User: The target is excinuclease ABC subunit C from Algoriphagus, possibly a single domain of it: MPCYFYILYSTKLDKFYVGHTCEDLGERVRKHLTNHQGFTSKAKDWELVYFEEYNDKKEAFSRERQVKSWKSKKRIKELIESKS

The starting antibody Fv, numbered sequentially along each chain, is: VH: EVQLQQSGPELVKPGASVKMSCKASGYTFEDDHFNWVKQSHGKSLEWIGRIFPSPDFKFYNQKFKGKATLTVDKSSRTAHMELRSLTSADSALYFCVRRPEYTNSGFDYWGQGTTVTVSS VL: DILLTQSPAILSVSPGERVSFSCRASQSIFQFLHWYQQRTNGSPRLVIKYASTLNSGIPSRFSGSGSGTDFTLSINSVESEDIADYYCQQSLIIPRTFGGGTKLEIK

Where do they meet?

Reply: All structures and outcomes here are predictions, with no binding measurements behind them. Heavy-chain Phe57 and Phe59 cover a largely hydrophobic patch of target Tyr9, Phe16, Val49, Lys77 and Ile80. Heavy-chain Arg50 and Arg99 and light-chain Arg96 form salt bridges with target Glu47. The light-chain loops lie against target Gly26, Val29, Leu48 and Phe51.

User: What happens with heavy-chain glutamate in place of Phe57, tryptophan in place of Phe59 and phenylalanine in place of Tyr102?

Reply: This variant ranks lower. It has no reliable pose, so its contacts are unknown. Putting a charge where Phe57 meets the target's aromatic rings may be costly, but the mutations cannot be separated.

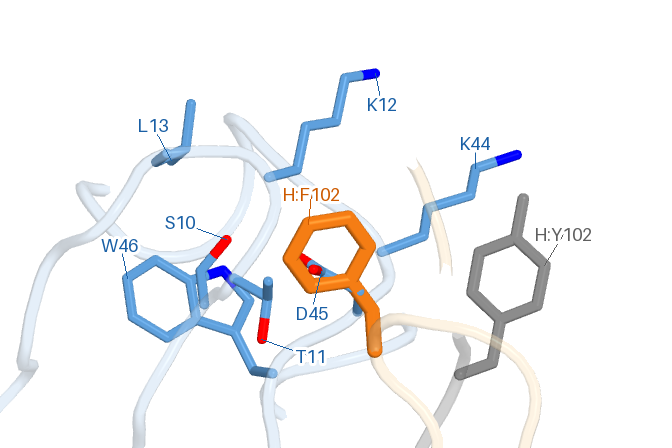
Heavy-chain phenylalanine in place of Tyr102, overlaid on the earlier pose near target Lys12 and Lys44, with the old side chain gray, the new orange and the target blue. Dashes in these pictures mark polar contacts in a single prediction; a bond that most other predictions lack is treated as absent in the text.

User: And heavy-chain lysine in place of Thr103, alone?

Reply: It ranks lower too, with no dependable pose. Thr103 in CDR-H3 rests against target Leu33, where a long, charged side chain may fit poorly.

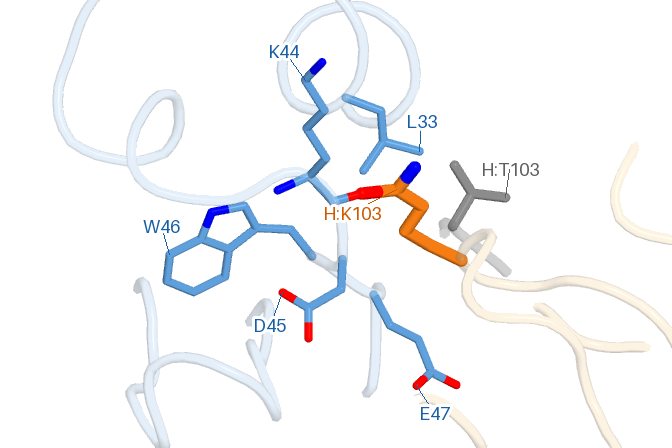
Heavy-chain lysine in place of Thr103, near target Leu33 and Lys44.

User: What about light-chain asparagine in place of Phe30, and leucine in place of both Ile93 and Ile94?

Reply: The variant ranks higher and becomes the working design. Asn30 in CDR-L1 gives up most of the ring's packing, but stays against target Gly26 and adds a hydrogen bond to Glu27. Leu93 reaches target Leu48 as well as Phe51, while Leu94 makes only glancing contact. Polar pairing and hydrophobic packing may both contribute.

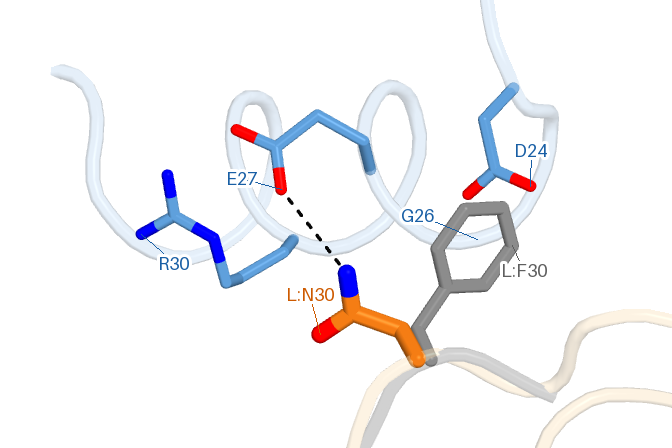
Light-chain asparagine in place of Phe30, near target Gly26 and Glu27, with the old binder overlaid on the new pose.

User: Next, heavy-chain glutamine in place of Phe52 and histidine in place of Pro55, with light-chain tyrosine in place of Asn30?

Reply: That ranks far lower, and its placement is uncertain. The mutations remove the ring lying on target Tyr9 and Thr11, the proline against Asp14 and the amide bonded to Glu27; any could matter.

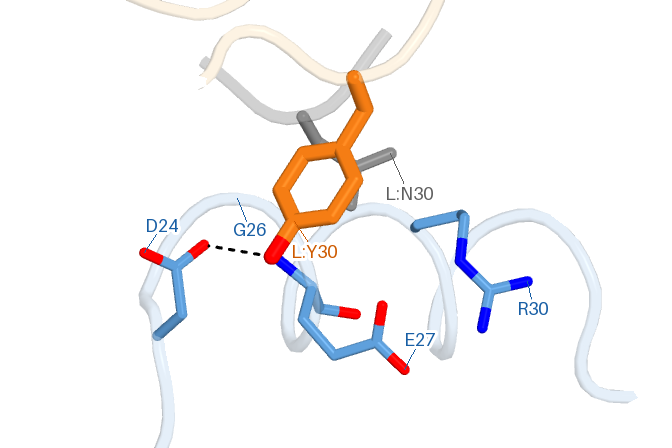
Light-chain tyrosine in place of Asn30, near target Gly26 and Glu27.

User: How about heavy-chain serine in place of Pro55 and isoleucine in place of Glu101, with light-chain tyrosine in place of Arg96?

Reply: The ranking is about level, so the working design stays. Ser55 replaces packing on target Asp14 with hydrogen bonds to it and Tyr9. Tyr96 trades the salt bridge to target Glu47 for a hydrogen bond, and Ile101 makes no lasting contact. Gains and losses may cancel.

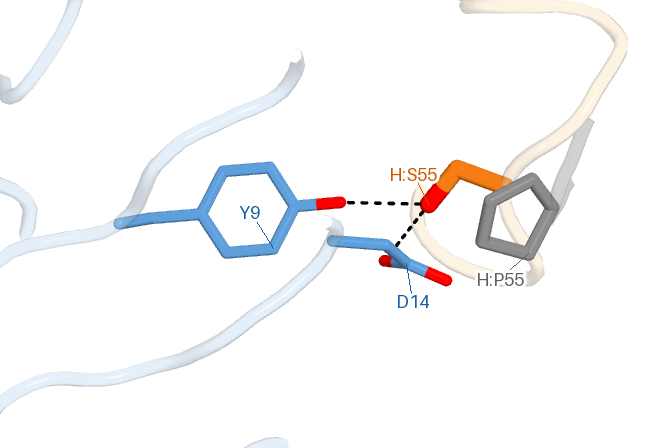
Heavy-chain serine in place of Pro55, near target Tyr9 and Asp14.

User: And heavy-chain tryptophan in place of Tyr102 and alanine in place of Asn104, with light-chain aspartate in place of Leu92?

Reply: This one ranks far lower and yields no trustworthy pose. Leu92 in CDR-L3 sits on target Gly26, Val29 and Leu48, a nonpolar surface that probably suits a carboxylate badly, though the heavy-chain mutations may share the blame.

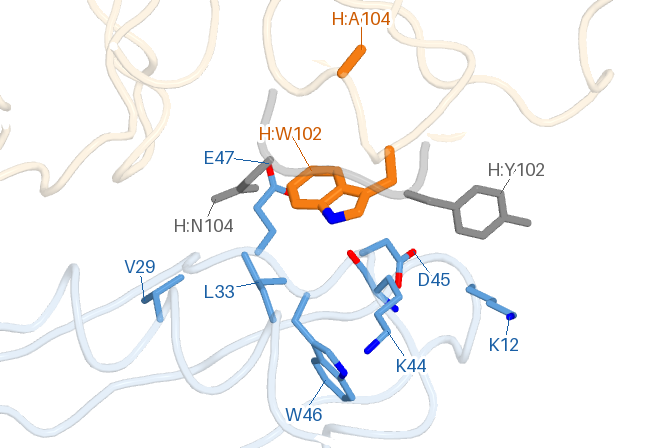
Heavy-chain tryptophan in place of Tyr102 and alanine in place of Asn104, overlaid on the earlier pose near target Lys12, Leu33 and Trp46.

User: What does heavy-chain phenylalanine in place of Pro55 do?

Reply: It ranks higher and is carried forward. The contacts do not explain why: the proline's packing on target Asp14 disappears, and the new CDR-H2 ring finds no consistent partner in this prediction.

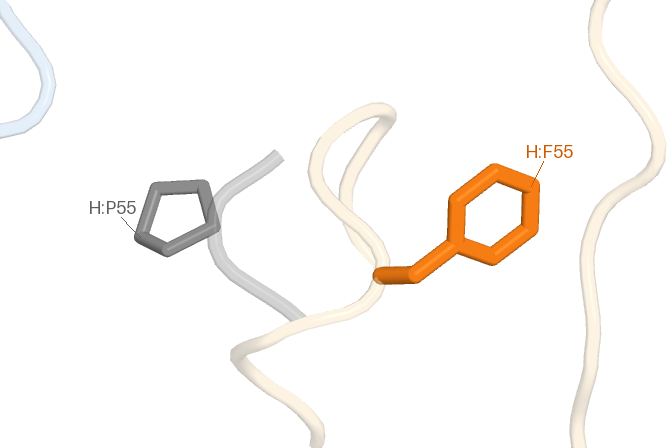
Heavy-chain phenylalanine in place of Pro55, with the old binder overlaid on the new pose and no target residue near enough to draw.

User: Now heavy-chain glutamate in place of Tyr102, aspartate in place of Thr103 and proline in place of Asn104?

Reply: The ranking hardly moves, and the mutations are not kept. Pro104 still touches target Asp45 but loses the contact with Glu47 and the hydrogen bond to the Trp46 backbone. The other two positions contribute little contact before or after, suggesting some tolerance in this part of CDR-H3.

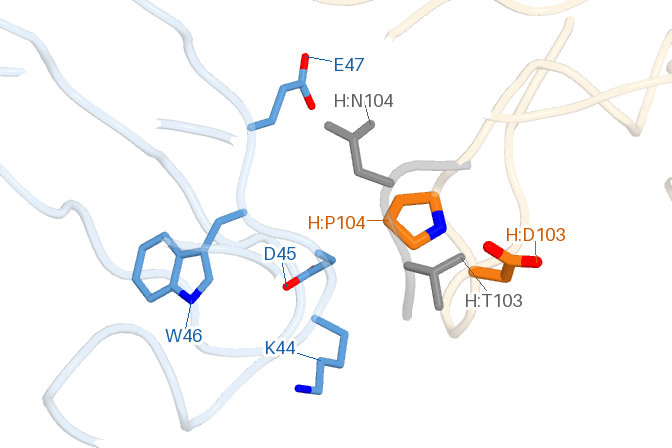
Heavy-chain proline in place of Asn104 and aspartate in place of Thr103, near target Asp45 and Trp46.

User: What about heavy-chain isoleucine in place of Arg50, glutamate in place of Asp56 and lysine in place of Tyr102?

Reply: Together they rank lower. Ile50 cannot form the salt bridge to target Glu47, a loss that plausibly outweighs Lys102's new contacts with target Lys44 and the Asp45 backbone. Position 56 stays peripheral.

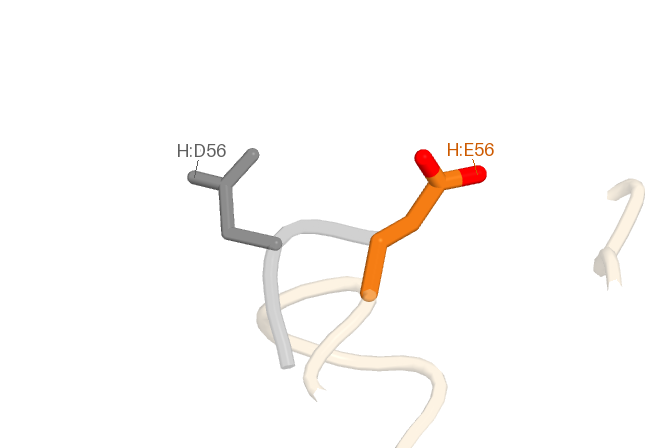
Heavy-chain glutamate in place of Asp56, with the old binder overlaid on the new pose and no target residue within drawing range.

User: And heavy-chain proline in place of Phe52, asparagine in place of Phe57 and proline in place of Asn104?

Reply: The variant ranks lower. Positions 52 and 57 both let go of target Tyr9, and Asn57 also leaves Phe16 and Lys77 for Thr11 and Asp14. Pro104 loses the bond to target Trp46. New polar contacts apparently fail to make up for the lost aromatic packing.

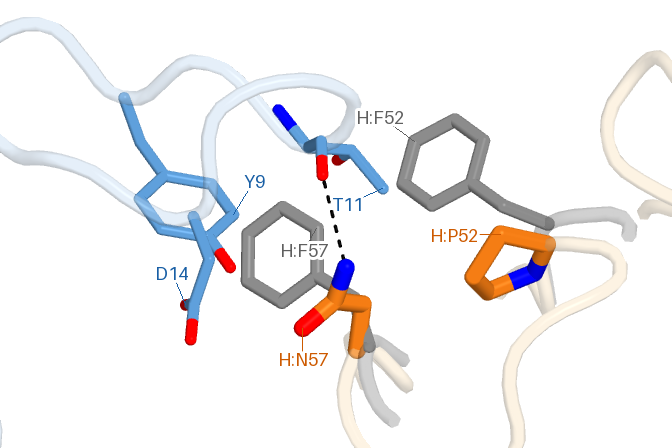
Heavy-chain asparagine in place of Phe57 and proline in place of Phe52, near target Tyr9, Thr11 and Asp14, with the old binder overlaid on the new pose.

User: How does heavy-chain phenylalanine in place of Asp56 fare, with light-chain glycine in place of Asn30 and isoleucine in place of Leu93?

Reply: It ranks lower. Gly30 has no side chain to bond with target Glu27, Ile93 loses target Phe51, and light-chain Phe32 slips off target Gly26 and Val29. Phe56 adds almost nothing, so thinner light-chain contact is the likely cause.

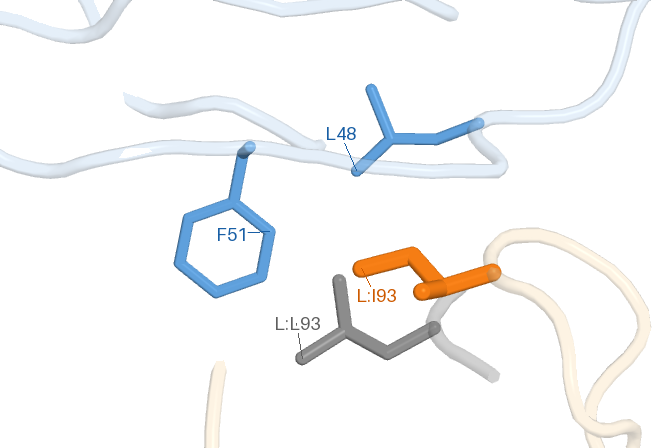
Light-chain isoleucine in place of Leu93, near target Leu48 and Phe51.

User: Then heavy-chain isoleucine in place of Phe52 and proline in place of Arg99, with light-chain serine in place of Asn30?

Reply: This combination ranks higher and becomes the working design. Ser30 preserves the contacts with target Gly26 and Glu27, and Ile52 keeps target Tyr9 while releasing Thr11. Arg99 only grazes the target by this stage, so Pro99 forfeits little. Heavy-chain Lys65 and Tyr102 gain packing on target Ser84 and Lys44, but no single mutation can be credited.

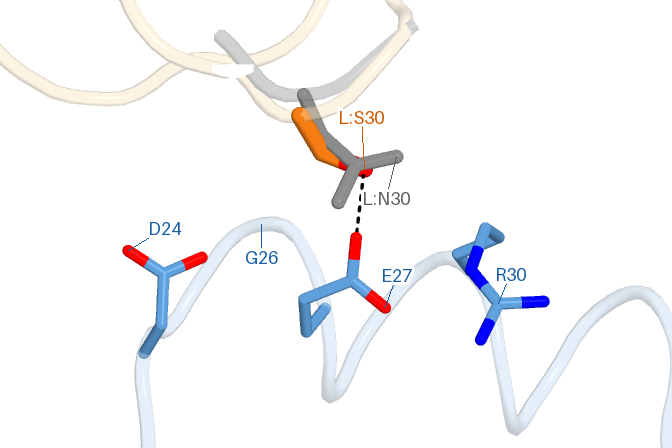
Light-chain serine in place of Asn30, near target Gly26 and Glu27.

User: What about light-chain glutamate in place of Leu94?

Reply: It ranks far lower. Leu94 merely brushes target Glu47, Leu48 and Val49, but glutamate brings a negative charge close to Glu47. Repulsion is the likely reason, so even a lightly touching position can matter.

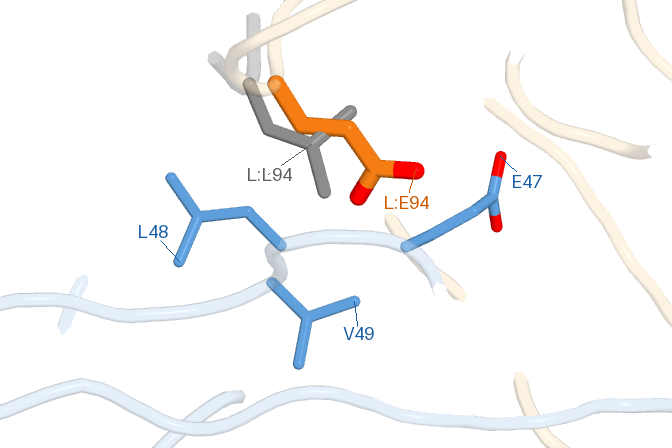
Light-chain glutamate in place of Leu94, near target Glu47, Leu48 and Val49.

User: And heavy-chain valine in place of Phe59, with light-chain alanine in place of Ser30 and methionine in place of Leu92?

Reply: Again the variant ranks far lower. The smaller Val59 no longer reaches target Val49 and Ile80, Ala30 cannot hydrogen-bond to target Glu27, and Met92 loses target Val29 and Leu48. These losses probably add up.

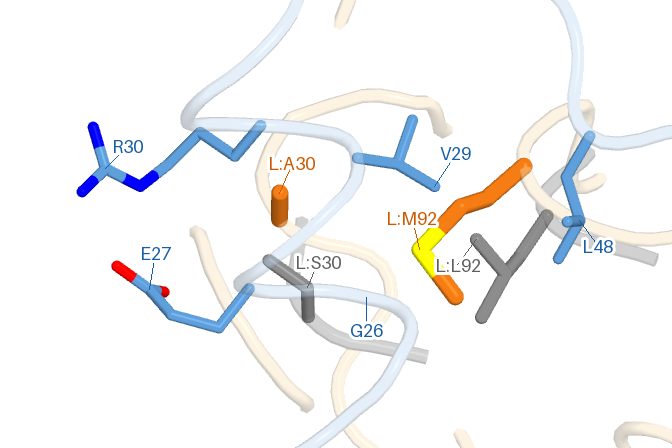
Light-chain methionine in place of Leu92 and alanine in place of Ser30, near target Glu27, Val29 and Leu48.

User: What follows from heavy-chain aspartate in place of Glu101 and glutamate in place of Tyr102, with light-chain isoleucine in place of Gln31?

Reply: The result ranks higher, and all three mutations are kept. Ile31 settles against target Arg30, which glutamine only skims, perhaps using the arginine's nonpolar stem. The two acids make little contact, and Tyr102's packing on target Lys44 is lost. Heavy-chain Lys58 gains a backbone hydrogen bond to target Glu81, while Phe59 shifts from Val49 and Ile80 to Ser84, so the cause is uncertain.

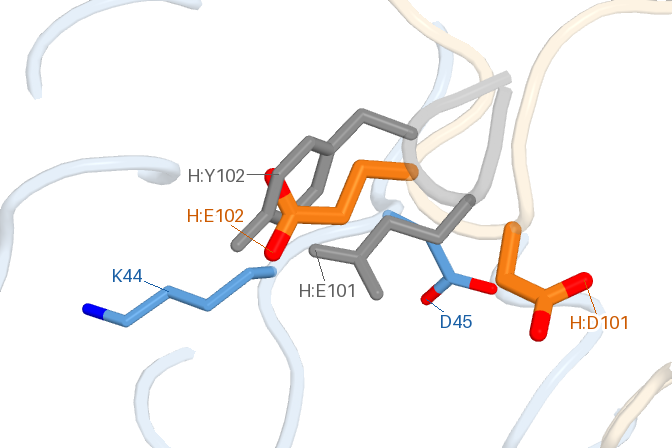
Heavy-chain glutamate in place of Tyr102 and aspartate in place of Glu101, near target Lys44 and Asp45.

User: How about heavy-chain aspartate in place of Thr103 and histidine in place of Ser105, with light-chain asparagine in place of Ser30?

Reply: That ranks lower. Asn30 retains the bond to target Glu27, and His105 gains one to the target Trp46 backbone. However, Asp103 loses its bond to the target Asp45 backbone, heavy-chain His33 its bond to Thr11, and heavy-chain Phe55 its packing on Tyr9, acquired in the working design. Those losses may dominate.

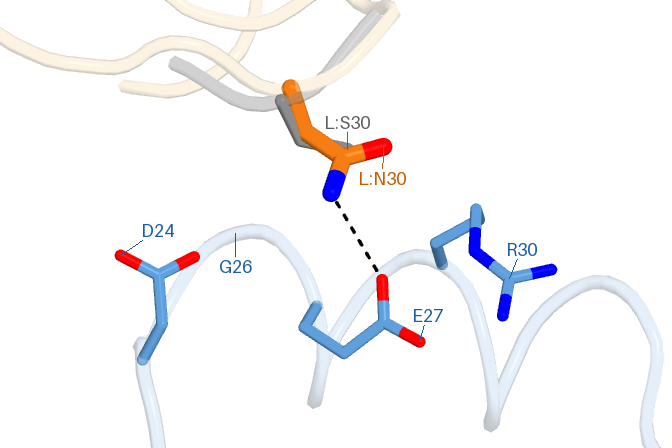
Light-chain asparagine in place of Ser30, near target Glu27 and Arg30.

User: Which design is best overall?

Reply: The working design that introduces light-chain Ile31 ranks far higher than the start and has a confidently predicted interface: VH: EVQLQQSGPELVKPGASVKMSCKASGYTFEDDHFNWVKQSHGKSLEWIGRIIPSFDFKFYNQKFKGKATLTVDKSSRTAHMELRSLTSADSALYFCVRPPDETNSGFDYWGQGTTVTVSS VL: DILLTQSPAILSVSPGERVSFSCRASQSISIFLHWYQQRTNGSPRLVIKYASTLNSGIPSRFSGSGSGTDFTLSINSVESEDIADYYCQQSLLLPRTFGGGTKLEIK

It carries heavy-chain Ile52, Phe55, Pro99, Asp101 and Glu102, and light-chain Ser30, Ile31, Leu93 and Leu94.

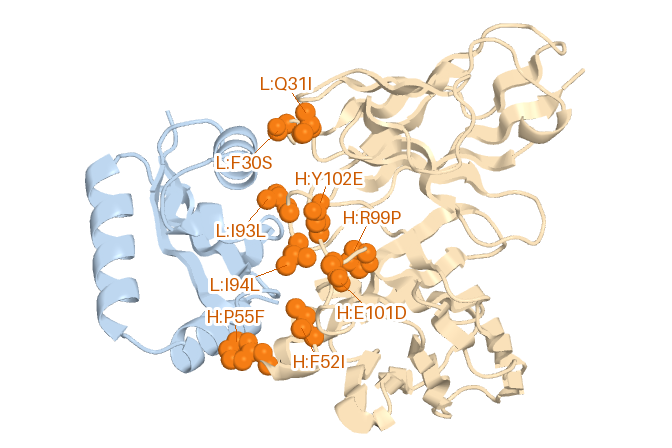
The whole final complex, with the target pale blue, the binder pale orange and side chains that differ from the start as orange spheres.

User: So what does this target want from a binder?

Reply: The predictions favor hydrophobic cover on two patches. Around target Tyr9, Phe16 and Lys77, that comes from heavy-chain Ile52 and the rings of Phe55 and Phe57. Along target Val29, Leu48, Val49 and Phe51, it comes from light-chain Phe32 and leucines at 92, 93 and 94.

They also favor positive charge facing target Glu47, from heavy-chain Arg50 and light-chain Arg96, although the latter looks replaceable. At light-chain 30, a small hydrogen-bonding residue, serine or asparagine, suits target Glu27.

The clearest things to avoid, each seen alone, are glutamate at light-chain 94 and lysine at heavy-chain 103. Polar replacements for heavy-chain Phe57 or light-chain Leu92, and shrinking heavy-chain Phe59, also look unfavorable, though that evidence comes from combined mutations.